Changes to a minibinder for an AraC family transcriptional regulator

The target is an AraC family transcriptional regulator from Phyllobacteriaceae.

Target sequence: MALASLIAREIESDQPFHERHLDGLVDGFLTLLFDIRLEPERRRPALSEAQLRQAMAYIDAHCLETIRLSDLAGEVGLSETYFSHAFKAAAGVSPHRWVMQERVRRAQTLLREGDQPVSWVAAQCGFADQAHFSRVFRSVTGMTPGAWKREQ

Starting binder sequence: SSEEEERRIRRMEEIARRFREKIEEALEEVEDRAYEEGGGSAAVRRKKRKLKMLLEFLEELYRRARRKGGRAGEVFEYIARRFMRAIDYVTA

All structures and shifts in binding described here are computed predictions, unconfirmed by measurement.

1. K50→E and L54→M in the binder: keep or toss? Either, as predicted binding is about level with the reference, the best design so far, which remains the starting binder. Both positions still lie against target L33 and F34, although position 50 loses its hydrogen bond to the L33 backbone. Methionine plausibly preserves leucine's hydrophobic role.

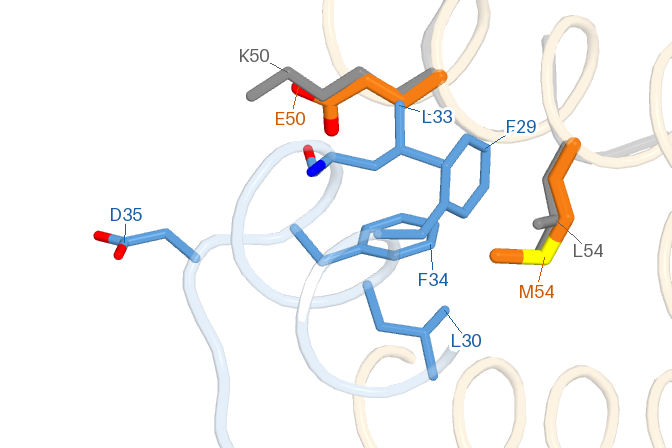
K50→E and L54→M near target L33 and F34, with old side chains gray, new ones orange and target residues blue. Dashes in these pictures mark polar contacts in a single prediction; the text follows the consensus of the predictions, so the two can differ.

2. Does binding survive D32→Y intact? Yes, it is predicted to stay about the same, and the reference stands. Aspartate's salt bridge to target R135 and hydrogen bond to H132 give way to ring contacts with target M100, H132 and V136 and a hydrogen bond to R103. The gains and losses may cancel.

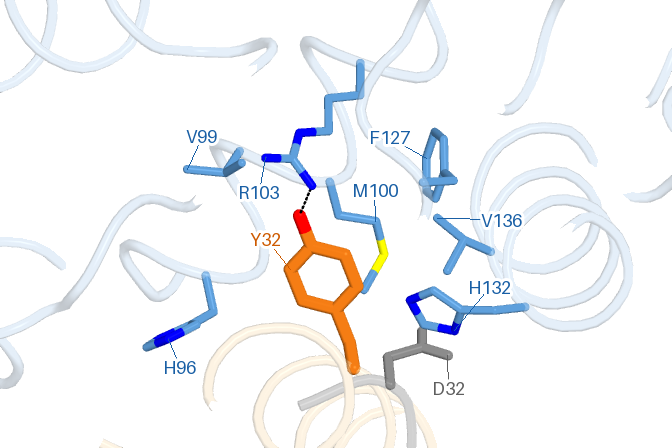
D32→Y with target H96, M100, R103, H132 and V136.

3. How would you characterise the impact of L61→F, V75→S and F83→Y on the bound state? It is predicted to be destabilised. Binder V75 nestles among target E10, I11 and F17, whereas serine reaches only I11. Binder F61 trades target A8 for I11, and Y83 keeps the same partners. Lost hydrophobic contact at 75 is a possible cause, but no change is tested alone.

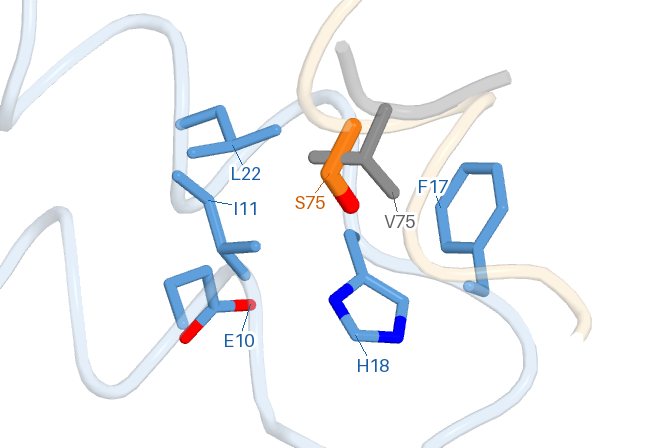
V75→S with target E10, I11 and F17.

4. Could you check whether F76→K and R85→K give the target a stronger partner than the reference? No, a far weaker one is predicted. Binder F76 only grazes target I11, and binder R85 sits near the like charge of target R44. The variant cannot be placed reliably on the target, so contacts do not explain the drop.

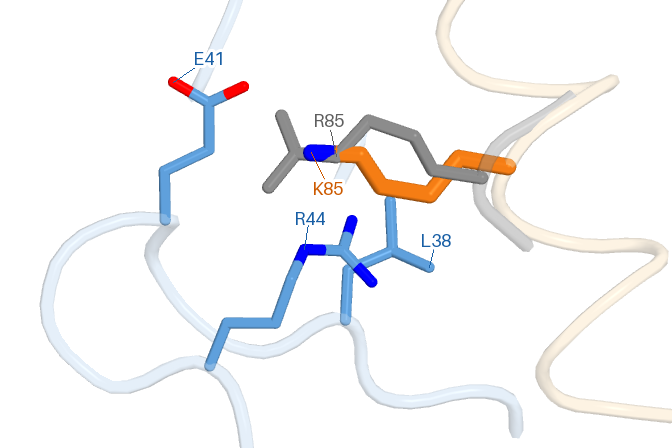
R85→K with target L38, E41 and R44.

5. Are R33→M, K68→Y and D88→Y together a gain in affinity? No, they reduce predicted affinity. Position 33 still touches target H96, but the tyrosines give up salt bridges from 68 to target D14 and from 88 to target K88, plus a hydrogen bond to the target's E12 backbone. These charged sites may prefer opposite charges to rings.

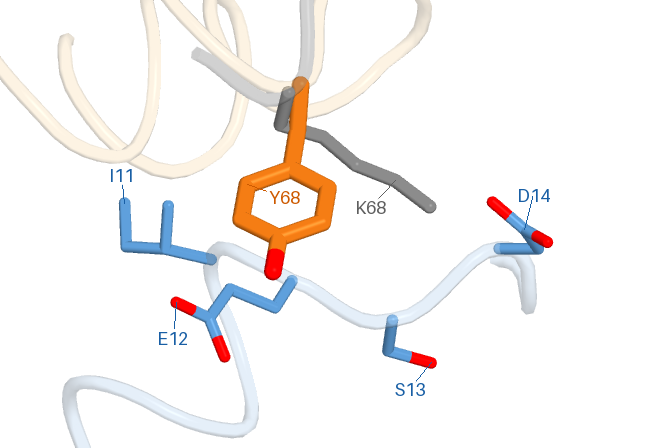
K68→Y with target E12 and D14.

6. What is your best estimate: does R64→L strengthen, weaken or preserve binding? It roughly preserves it, by this prediction, and is not adopted. Leucine stays against target A8 but loses arginine's salt bridge to target E12, suggesting that this pair adds little net benefit.

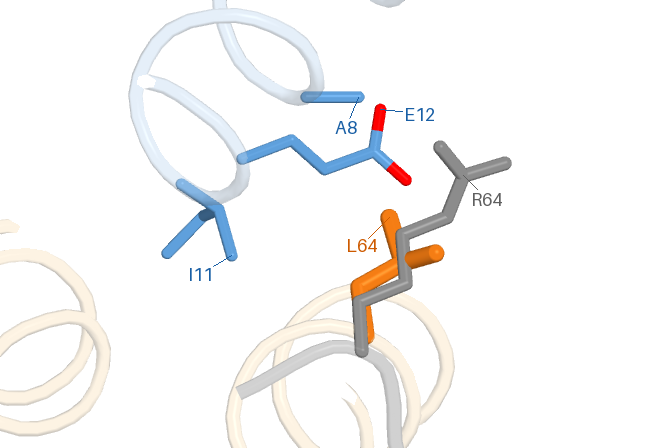
R64→L with target A8, I11 and E12.

7. E28→L: keep or toss, binding-wise? Keep; predicted binding improves, and this variant becomes the reference. Glutamate hydrogen-bonds to target S139, while leucine rests against both S139 and R97, probably using the hydrocarbon part of the arginine. Nearby contacts also shift, with binder E29 gaining a salt bridge to target K88, so some benefit may be indirect.

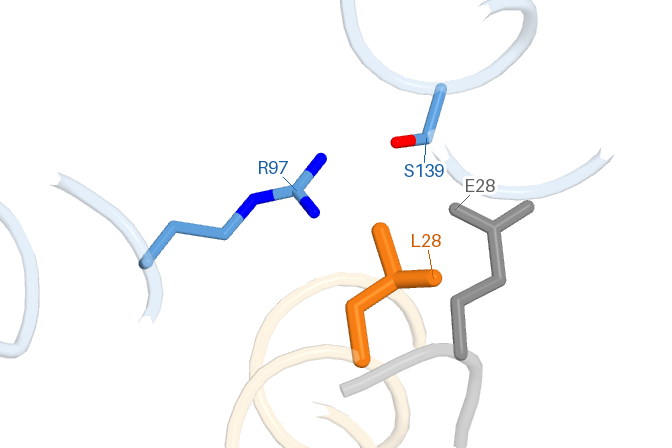
E28→L with target R97 and S139.

8. Does binding survive L54→Y and E74→W intact? No, it is predicted to weaken greatly. In the reference, binder L54 lies against target L33 and F34, while binder E74 just brushes target F17. The larger rings may fit poorly, but the model finds no dependable bound arrangement from which to judge.

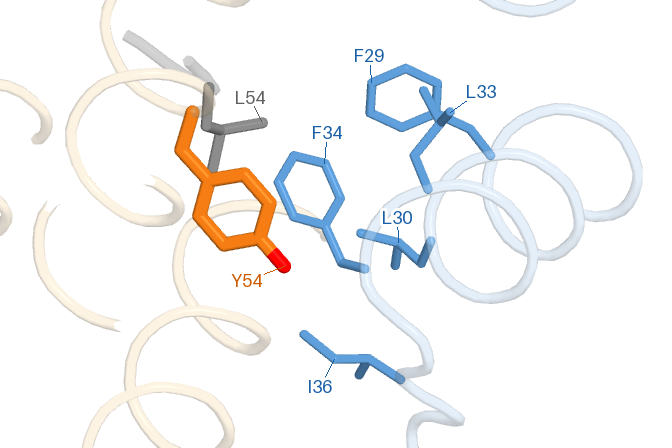
L54→Y with target L30, L33 and F34.

9. What do L51→M, L54→Y and E74→Q do to the bound state? They strongly destabilise it in the model. Position 51 loses its hold on target F34, position 54 trades target L33 for L30, and 74 remains marginal. Tyrosine at 54 is shared with the previous variant, which makes it a suspect without isolating it.

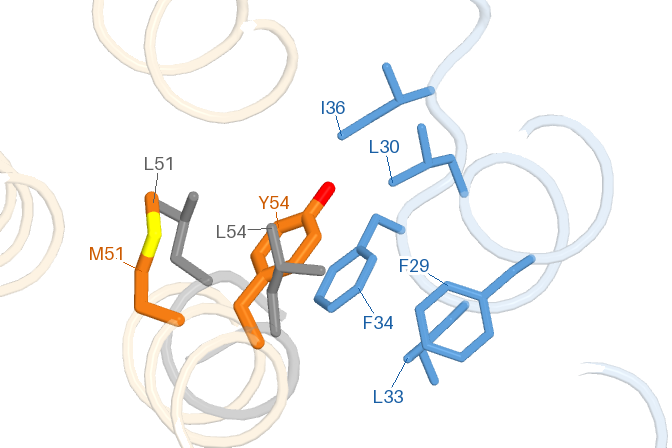
L51→M and L54→Y with target L30, L33 and F34.

10. Do L28→M and K68→M give the target a stronger partner than the reference? No, a weaker one, as computed. Binder M28 keeps target S139 but loses R97. Binder M68 still touches target E12, yet cannot supply lysine's hydrogen bond to that backbone or its salt bridge to D14. Either loss could matter.

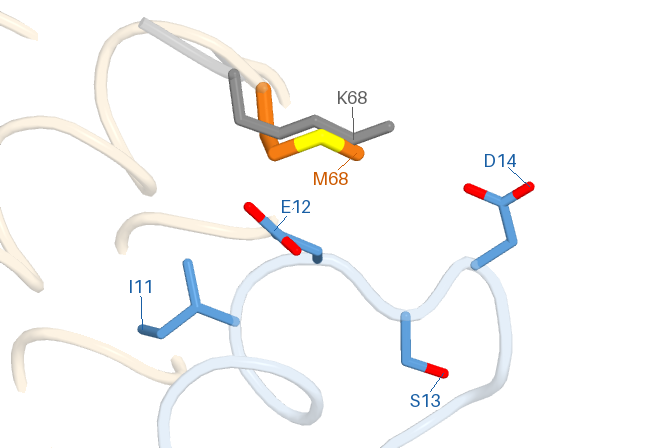
K68→M with target E12, S13 and D14.

11. Do E25→M, E37→D and L61→I amount to a gain in affinity? Yes, predicted affinity improves, and all three enter the reference. Position 25 goes from skimming target V93 to leaning on R97. The shorter D37 keeps target R68 and a hydrogen bond to the L69 backbone but loses H96, while position 61 swaps target I7 for I11. More nonpolar contact with R97 may help, though the credit cannot be divided.

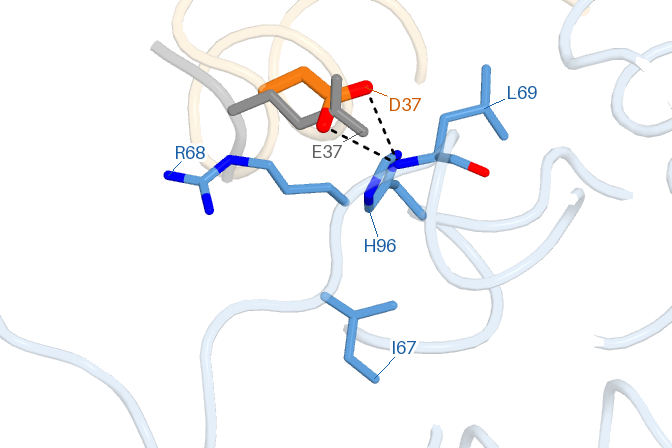
E37→D with target R68, L69 and H96.

12. Would you estimate that Y78→H strengthens, weakens or preserves binding? It is predicted to preserve it, more or less, so the reference keeps Y78. Histidine retains contact with target F17, E19 and L22 and the hydrogen bond to D23. A smaller polar ring can apparently do much the same job.

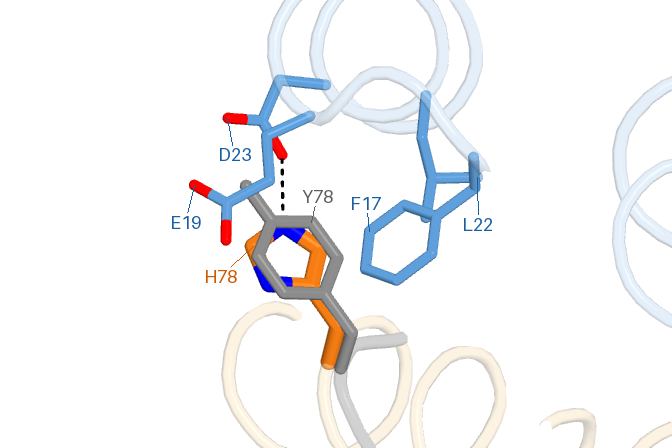
Y78→H with target F17, E19, L22 and D23.

13. E36→L and I61→L: keep or toss? Keep; computed binding improves, making this the reference. Position 36 gives up a salt bridge to target R103 and a hydrogen bond to the I67 backbone, but adds V99 and M100 to its H96 contact. That largely nonpolar patch plausibly suits leucine. The restored L61 regains target I7 in place of I11 and may also contribute.

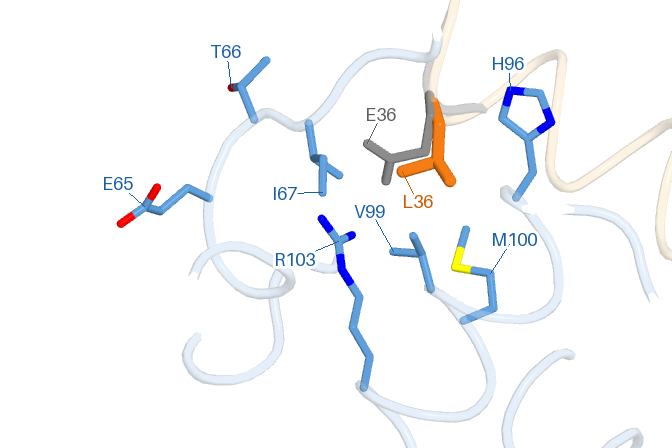
E36→L with target H96, V99, M100 and R103.

14. Does binding come through D32→R, L61→I and Y78→L intact? No, predicted binding falls sharply. Binder D32 now forms a salt bridge with target R97; arginine finds no lasting contact, perhaps through charge repulsion, and binder M25 and L28 also leave R97. Meanwhile, position 61 trades target I7 and A8 for I11, and L78 cannot hydrogen-bond to target D23.

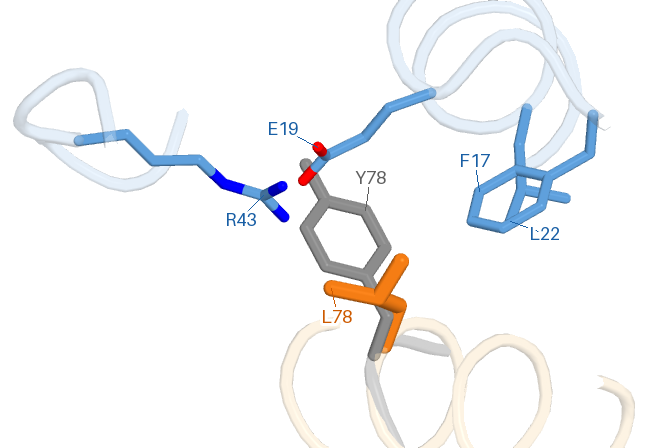
Y78→L with target F17, E19 and L22, the old binder overlaid on the new pose.

15. How would you describe the effect of L61→F and I87→Q on the bound state? It is predicted to be greatly destabilised. Binder F61 keeps target I7 and A8 and adds I11, while neither side chain at 87 steadily touches the target. These contacts do not explain the drop. Binder K50 loses target L33 and binder L51 loses target F34, so their helix may sit differently.

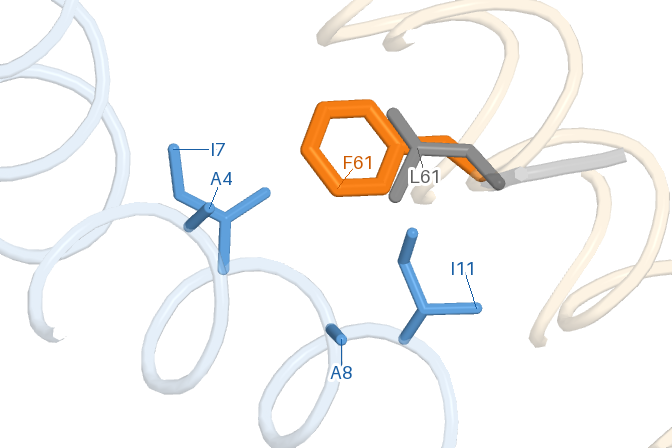
L61→F with target A4, I7, A8 and I11.

16. Could you check whether E29→K, L54→T and Y78→F make a stronger partner than the reference? No, the prediction is a much weaker one. Binder E29 forms a salt bridge with target K88 and contacts S94 and R97, whereas lysine, possibly repelled, holds none of them. Threonine hardly reaches target L33 and F34, and phenylalanine lacks the hydroxyl that bonds to target D23. Any of these could contribute.

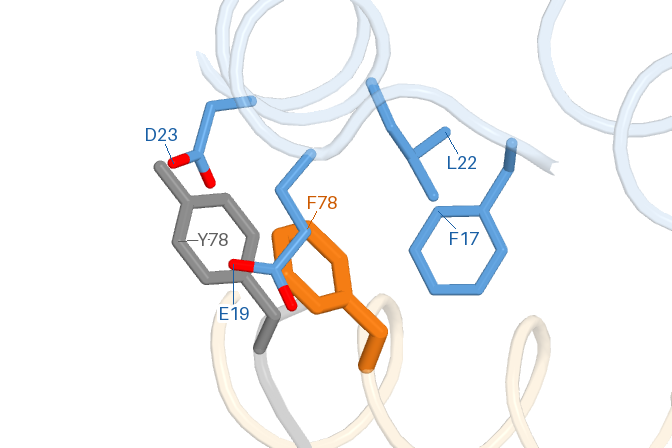
Y78→F with target F17, E19, L22 and D23.

The best design overall is variant 13, which carries E25→M, E28→L, E36→L and E37→D. It is predicted to bind far better than the start, with a confidently modelled interface.

Final sequence: SSEEEERRIRRMEEIARRFREKIEMALLEVEDRAYLDGGGSAAVRRKKRKLKMLLEFLEELYRRARRKGGRAGEVFEYIARRFMRAIDYVTA

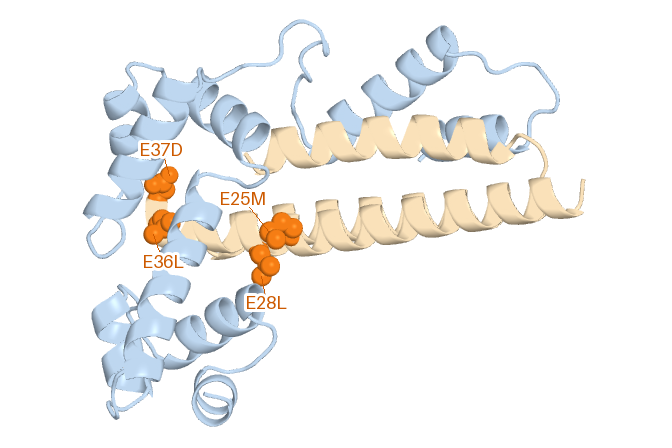
The final complex, with the target pale blue, the binder pale orange and side chains that differ from the start as orange spheres.

On the binder's first helix, the predictions favor nonpolar side chains at 25 and 28 against target R97, and leucine at 36 against target H96, V99 and M100. Only the gain from E28→L is isolated. Acidic side chains at 29 and 32 complement target K88 and R97, and variants with a positive charge at either position fare much worse, though always alongside other changes.

On the second helix, the predictions favor medium-sized hydrophobic residues at 54, facing target L33 and F34, and at 61, facing target I7 and A8, with lysine at 68 beside target D14. Every variant with an aromatic ring at 54 or 61, or without K68, loses ground, again in combination with other changes.

On the third helix, the favored design sets hydrophobic V75, I79 and F83 along target I11, F17, L22, V26 and F29. It has a hydrogen-bonding ring at 78 for target D23, and pairs binder R82 with target D23 and D27 and binder D88 with target K88. Polar replacements for binder F76 and I87 also look risky, even though these residues have little contact with the target.